Nanobody swaps against a VRR-NUC domain-containing protein

The target is a VRR-NUC domain-containing protein from metagenomes.

Target sequence: MKRKDRFKIRITENNVKRLVKDYLDIKGYFHFPITQGLGAYKGIPDRIAVKNGKTIYIEVKKPGGKQSEHQIKFQVDLERAGGEYILITCFEDLINKII

Starting nanobody, numbered sequentially along the chain: QVQLVESGGGLVQPGGSLRLSCAASRSISDNDVVGWYRQAPGKERESVASHYLRALILYADSVKGRFTISRDNAKNTVYLQMNSLKPEDTAVYYCTTLDLRSEEESWGQGTQVTVSS

In silico complex, binder last:
Amino acid sequence: MKRKDRFKIRITENNVKRLVKDYLDIKGYFHFPITQGLGAYKGIPDRIAVKNGKTIYIEVKKPGGKQSEHQIKFQVDLERAGGEYILITCFEDLINKII
Amino acid sequence: QVQLVESGGGLVQPGGSLRLSCAASRSISDNDVVGWYRQAPGKERESVASHYLRALILYADSVKGRFTISRDNAKNTVYLQMNSLKPEDTAVYYCTTLDLRSEEESWGQGTQVTVSS
Repeated sequence: MKRKDRFKIRITENNVKRLVKDYLDIKGYFHFPITQGLGAYKGIPDRIAVKNGKTIYIEVKKPGGKQSEHQIKFQVDLERAGGEYILITCFEDLINKII
Repeated sequence: QVQLVESGGGLVQPGGSLRLSCAASRSISDNDVVGWYRQAPGKERESVASHYLRALILYADSVKGRFTISRDNAKNTVYLQMNSLKPEDTAVYYCTTLDLRSEEESWGQGTQVTVSS
């Protein structure tokens, strides 16, 4: 399958979120969305996924989408603390980054 | 290894319809990604339609509203219904699967679709 063929299909952020949910189900992750409310930490990502004692924080964007300044700061702070942050923008990101 | 065999291609007039079939040698499940690609003479292979997992179906802009991907798990078959065909739809159409557990990708041999007056 050639990479160019995949780039011709237009994918929205909601499409990518659905792919993430289904992929995590199939791969056997315990996962749930992060719902922001009063007092929520700025820049928190879309979803947490856990498997085999490892926790990953998943941010979803459409292809070409960018993190906000708050999301970038969150990622930096999380990674400095030893956490794992994964940005997913397409189906290929899922299969390459989430084992 | 999944073996895929496409059928249903042929010669059709502009405005006509064809239904392509892709028979798989073993079960296709909701955990598989299935799709249709096409390659016109002198062009690179391009994605036409994809059925991602249980629910997500995507179409190339050039075929949206005219083509419909579906599958029949009981028959281990993926379909592409092609309506309102245009000369630019002329290509070899390939069925593909991706098994997410093994990460194995499979391709059929292709079936020719020719749209000509």

All structures and binding effects here are computed and would need experiments to confirm them.

Q: How would you characterise the impact of L53K with E105D on the bound state?

A: It is predicted to be greatly destabilised, so the starting design remains the parent. The binder's Leu53, in CDR2, lay against the target's Asp22, Tyr23 and Ile26, while Glu105 in CDR3 only grazed target Arg6. The variant has no reliable pose. A charge may suit Leu53's largely greasy site poorly, but neither swap is tested alone.

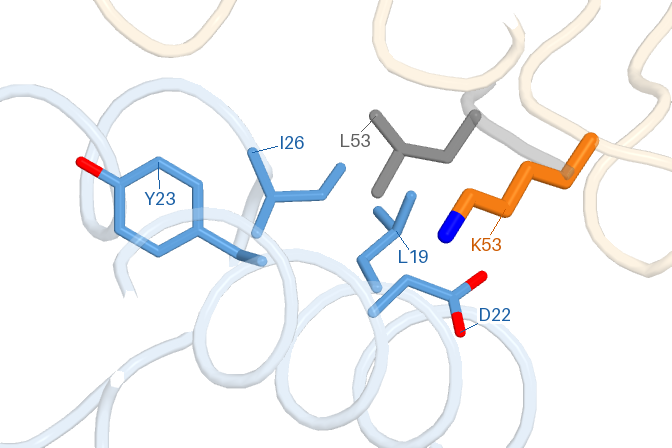
L53K overlaid on the parent's pose near Asp22, Tyr23 and Ile26, with the old side chain gray, the new orange and target residues blue. Only one of the repeated predictions is pictured each time, with dashes for its possible hydrogen bonds; the text goes by what most predictions agree on, which may be fewer bonds.

Q: So if I introduce R54Y and L100E, does binding go down?

A: Yes, predicted binding drops sharply, leaving no dependable pose. In the parent, Arg54 (CDR2) forms a salt bridge with target Asp25, and Leu100 (CDR3) rests on target Tyr23 and Phe91. Removing that charge pair or putting an acid against aromatic rings could each be costly.

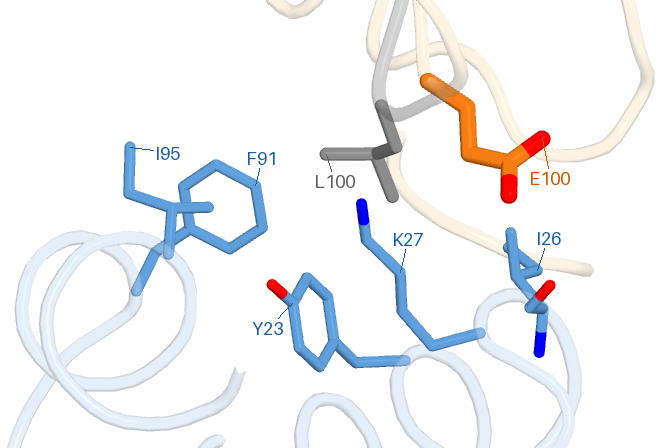
L100E overlaid on the parent's pose near Tyr23 and Phe91.

Q: In which direction do N31L and R54D push binding?

A: Downward, the prediction says, and the pose is again uncertain. Asn31 in CDR1 had leaned on target Ile26. Asp54 would put an acid where arginine paired with target Asp25, so repulsion is plausible, though N31L may contribute.

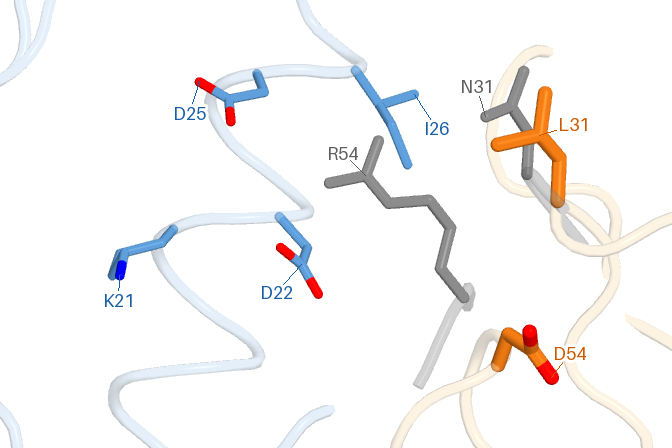
R54D and N31L near Asp22, Asp25 and Ile26.

Q: Does L100V weaken or strengthen binding to the target?

A: It strengthens predicted binding, and this variant becomes the parent. Valine keeps the contact with target Phe91 and the backbone hydrogen bond to target Lys27, while trading Tyr23 for Ile26. The binder's Arg54 also settles against target Asp22. A shorter, branched side chain seems to fit this hydrophobic patch better.

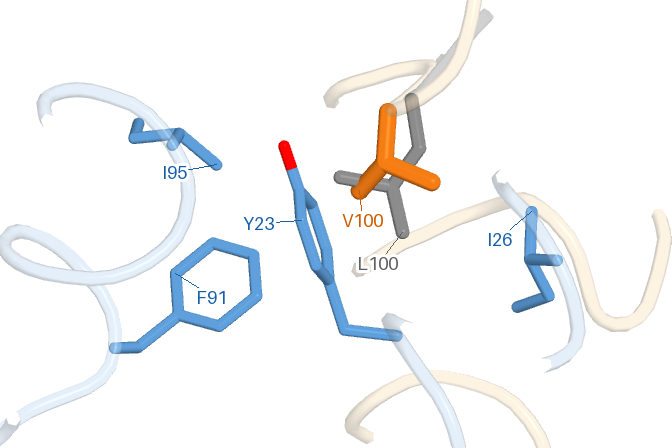
L100V among Tyr23, Ile26, Phe91 and Ile95.

Q: Is L56F, in CDR2, deleterious to binding?

A: Yes, it is predicted to be. Phenylalanine touches target Asn15 and Leu19 as leucine did, but the pose shifts. Despite new contacts elsewhere, the binder's Leu53 leaves target Tyr23, and Arg54 loses target Asp22 and Asp25. The ring may be too bulky here.

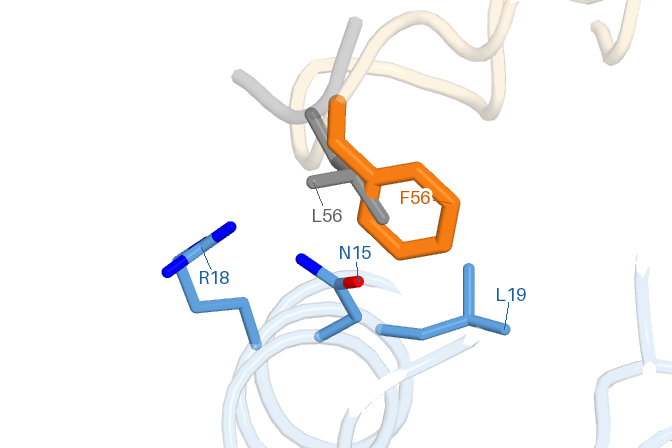
L56F beside Asn15, Arg18 and Leu19.

Q: What impact does Y59R have on the bound state?

A: It is essentially unaltered in the model, so the parent stays. Either side chain at this CDR2 position only brushes target Ile9. New contacts between the binder's Glu105 and target Arg3 bring no evident benefit.

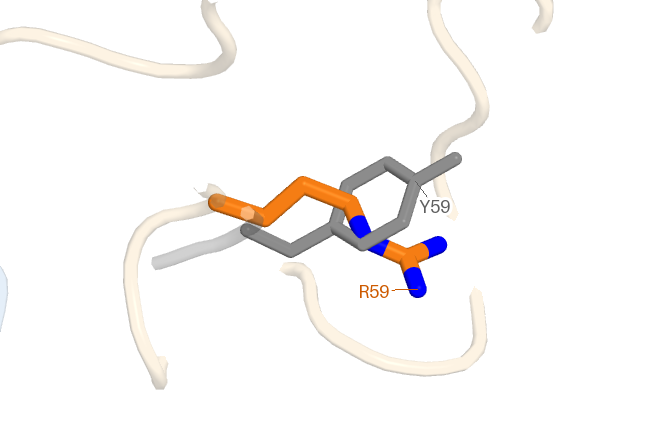
Y59R, with no target residue near enough to draw.

Q: If I introduce L98Q, does binding go down?

A: Yes, computed binding drops. Leu98 in CDR3 packed against target Phe91, whereas glutamine merely skims Phe91, Arg6 and Ile95. A polar amide is probably a poorer partner for that ring.

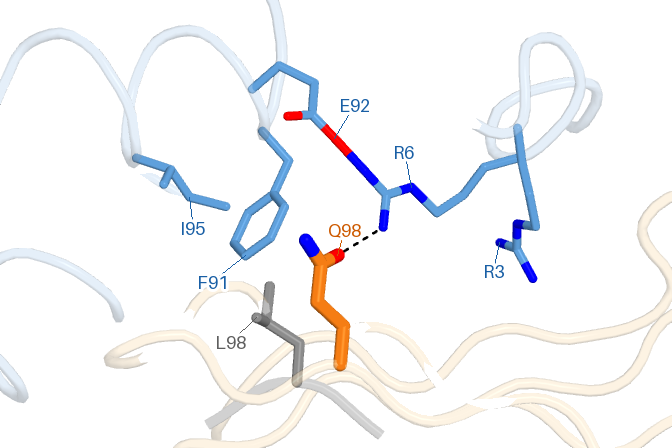
L98Q near Arg6, Phe91 and Ile95.

Q: Which way does L56D push binding?

A: Downward, by prediction. Aspartate gains a hydrogen bond to target Asn15 and a salt bridge to target Arg18, but gives up leucine's contact with target Leu19. The polar gains apparently fail to repay the lost hydrophobic packing and the cost of shedding water from a charge.

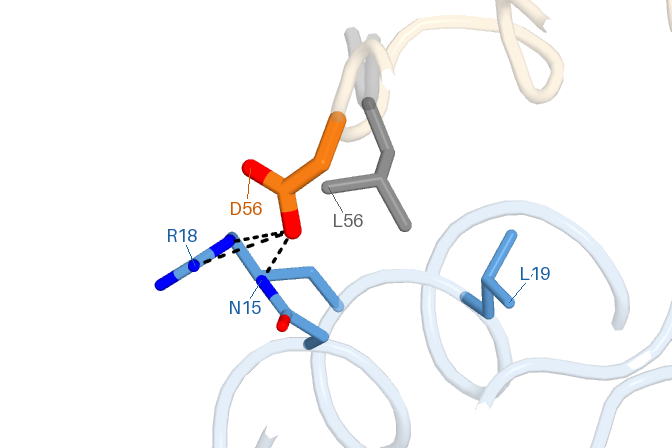
L56D beside Asn15, Arg18 and Leu19.

Q: Does Y59D weaken or strengthen binding?

A: Neither; predicted binding is steady and the parent is retained. Aspartate, like tyrosine, hardly reaches target Ile9, and added binder contacts with target Arg6 and Phe7 make little difference. Position 59 tolerates either charge, as suits a peripheral site.

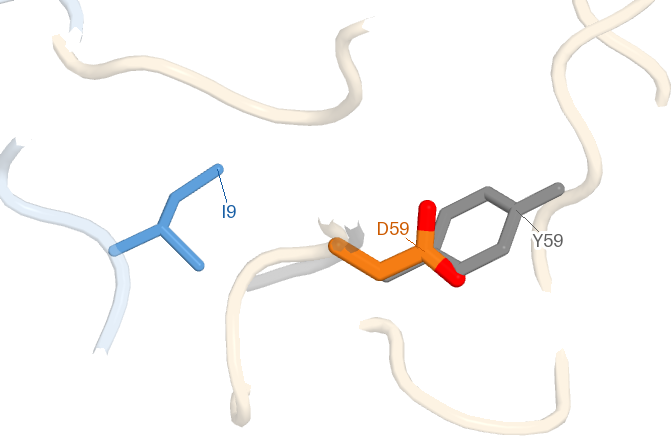
Y59D near Ile9.

Q: Are S50R and R54K together deleterious to binding?

A: No, they are predicted to be advantageous, and both enter the parent. In CDR2, Arg50 lies against target Ile9, which serine scarcely reached. Lys54 stays on target Asp22 but lacks the salt bridge to Asp25, so that bridge appears dispensable. Arginine's longer reach may help, but the credit cannot be divided.

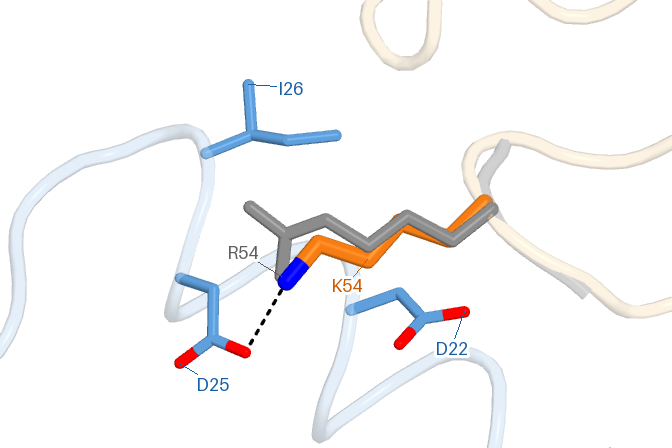
R54K near Asp22, Asp25 and Ile26.

Q: How would you characterise the effect of D30N with L98A on the bound state?

A: The model has it destabilised. Position 30 in CDR1 just grazes target Ile26 either way. Ala98 loses leucine's hold on target Phe91, and the binder's Val100 loses its backbone hydrogen bond to target Lys27. Given L98Q, the missing leucine is the likelier cause.

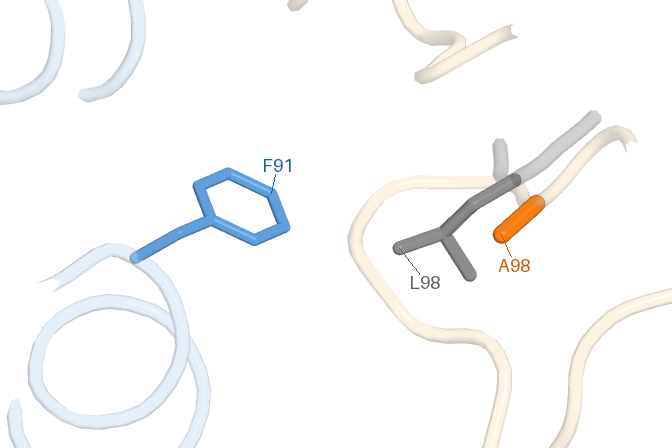
L98A beside Phe91.

Q: So if I make L58V, does binding go down?

A: No, it is expected to hold steady, and the parent keeps leucine. This CDR2 residue covered target Ile9 and Ile11; valine retains only Ile9. A new salt bridge from the binder's Glu105 to target Arg6 may compensate.

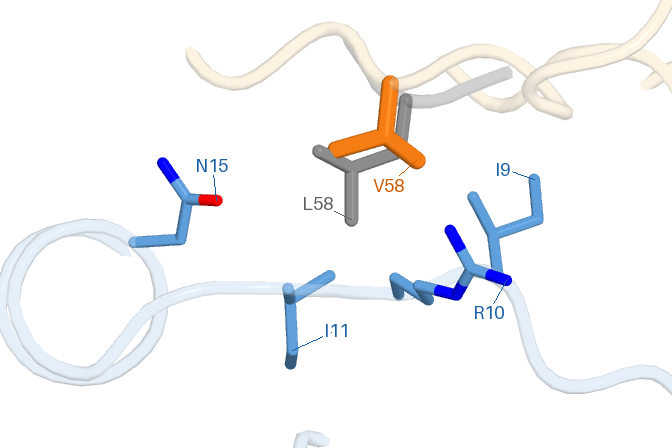
L58V near Ile9 and Ile11.

Q: In which direction do L53N and K54R move binding?

A: Downward, as computed. Asn53 keeps target Asp22 and Ile26 but loses Tyr23 and Phe91, and Arg54 only skims Asp22 and its neighbours. The binder's Val100 also leaves Phe91, while CDR3 gains polar contacts with target Lys27. Lost aromatic packing is a plausible cause, though the swaps are not separated.

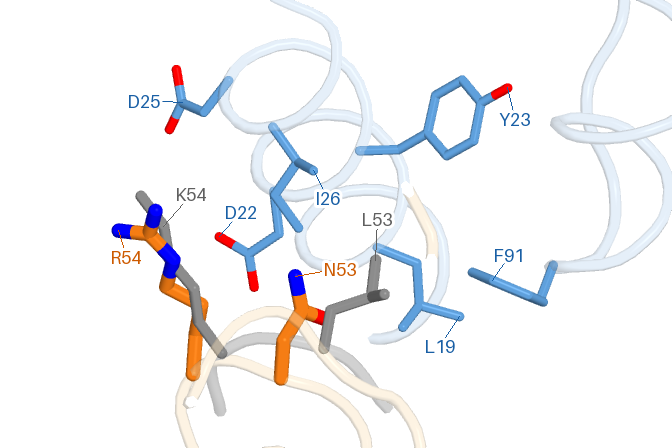
L53N and K54R near Asp22, Tyr23, Ile26 and Phe91.

Q: Do N31S and L53D weaken or strengthen binding?

A: They greatly weaken predicted binding, and no trustworthy pose emerges. Asn31 only grazed target Ile26 in this parent, so suspicion falls on Asp53, which would bring an acid beside target Asp22 and into leucine's hydrophobic seat.

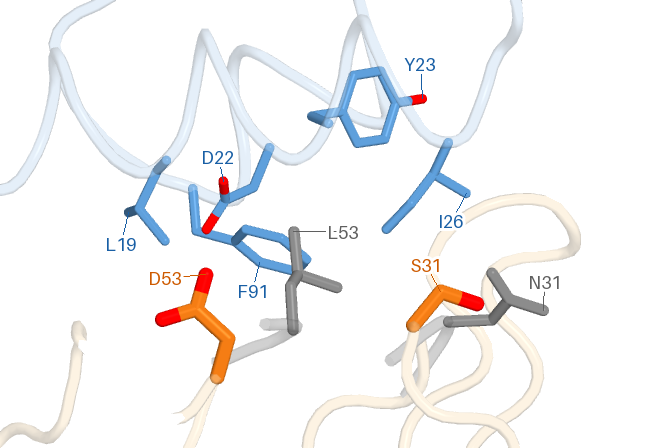
L53D and N31S overlaid on the parent's pose near Asp22, Tyr23, Ile26 and Phe91.

Q: Is L56V deleterious to binding?

A: No, it is advantageous in the prediction and joins the parent. Valine keeps target Asn15 and Leu19 and adds Arg18. A compact hydrophobic group may sit more snugly against this helix, without phenylalanine's bulk or aspartate's charge.

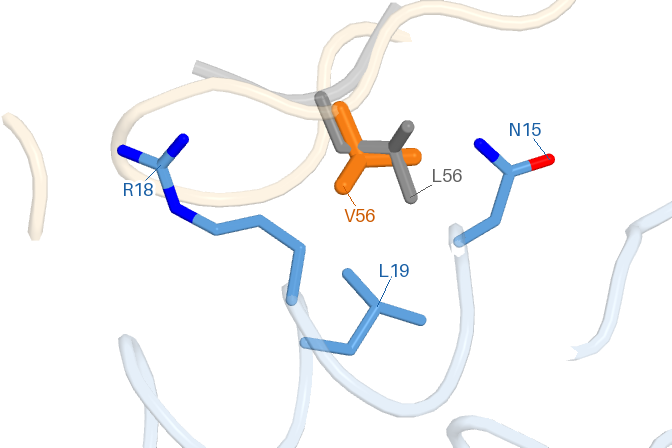
L56V beside Asn15, Arg18 and Leu19.

Q: How does L53F affect the bound state?

A: Its modelled stability is about the same, so leucine stays. The ring keeps leucine's partners and adds target Leu19. However, the binder's Lys54 and Ala55 lose their contacts with target Asp22, and Glu103 leaves target Ile95, perhaps cancelling the gain.

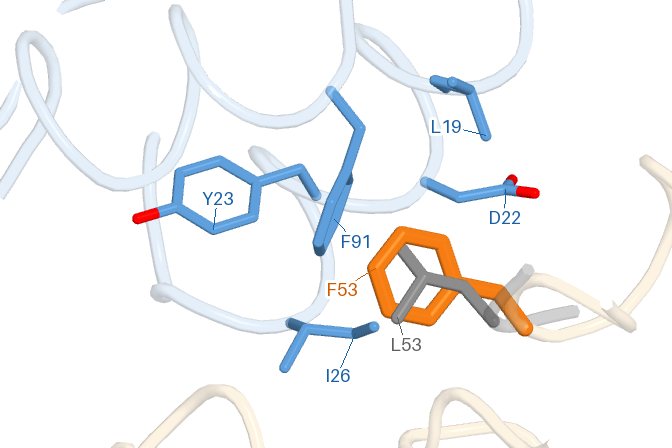
L53F among Leu19, Asp22, Tyr23, Ile26 and Phe91.

Q: If I introduce R50Y and L53I, does binding go down?

A: Yes, it is predicted to fall steeply. Tyr50 packs on target Phe7 and Ile9, where arginine now only brushed Ile9, and Ile53 keeps leucine's partners. The swapped residues' own contacts do not explain the fall. Losses elsewhere might: the binder's Ala55, Val56 and Leu98 part from target Asp22, Asn15 and Phe91, respectively.

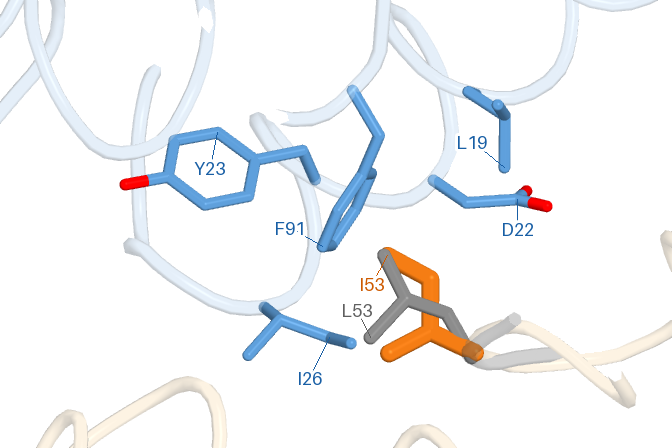
L53I among Asp22, Tyr23, Ile26 and Phe91.

Q: Which way does V56F push binding?

A: Far downward, according to the model. Phenylalanine keeps valine's partners and reaches target Ile11, and other contacts form at target Phe7 and Ile9. Yet the binder's Leu58 loses Ile9, and Leu53 leaves target Tyr23, as it did with L56F. Bulk here seems to displace neighbouring residues.

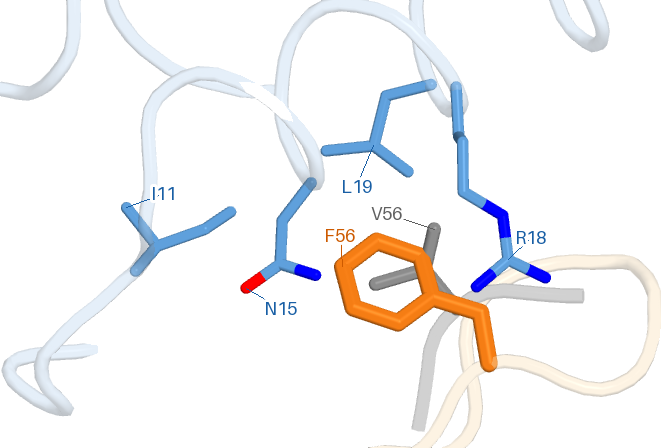
V56F near Ile11, Asn15, Arg18 and Leu19.

The best design carries S50R, R54K, L56V and L100V. It has a confidently modelled interface and is predicted to bind far better than the start.

Final sequence: QVQLVESGGGLVQPGGSLRLSCAASRSISDNDVVGWYRQAPGKERESVARHYLKAVILYADSVKGRFTISRDNAKNTVYLQMNSLKPEDTAVYYCTTLDVRSEEESWGQGTQVTVSS

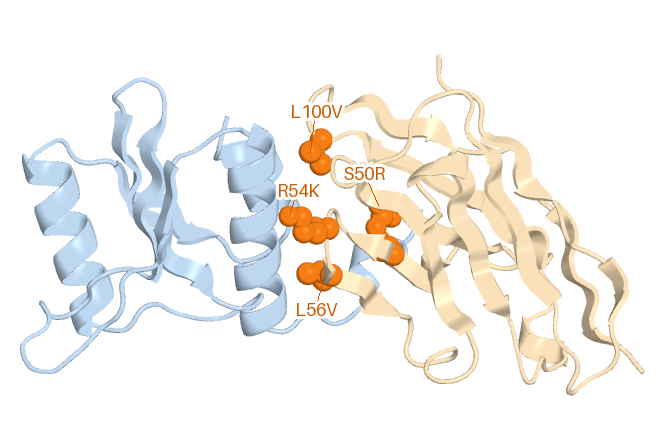
The final complex, target pale blue and binder pale orange, with changed side chains as orange spheres.

Against this target, the predictions favor well-fitted hydrophobic side chains on the helical surface around its Leu19, Tyr23, Ile26 and Phe91. On the binder, that means leucine at 53 (phenylalanine is tolerated), leucine at 98 against target Phe91, and compact valines at 56 and 100. Tyr52 and Val33, never varied, also cover this surface. Arg50 and Lys54 are favored as a pair, with Lys54 beside target Asp22. Leucine or valine serves at 58 on target Ile9, and position 59 is permissive.

The predictions disfavor phenylalanine or aspartate at 56, glutamine or alanine at 98, and the R50Y and L53I combination. Polar or charged residues at 53 and acids at 54 or 100 also look risky, though each was tried only alongside another swap. Extra contacts, even salt bridges, do not ensure better predicted binding when the central packing suffers.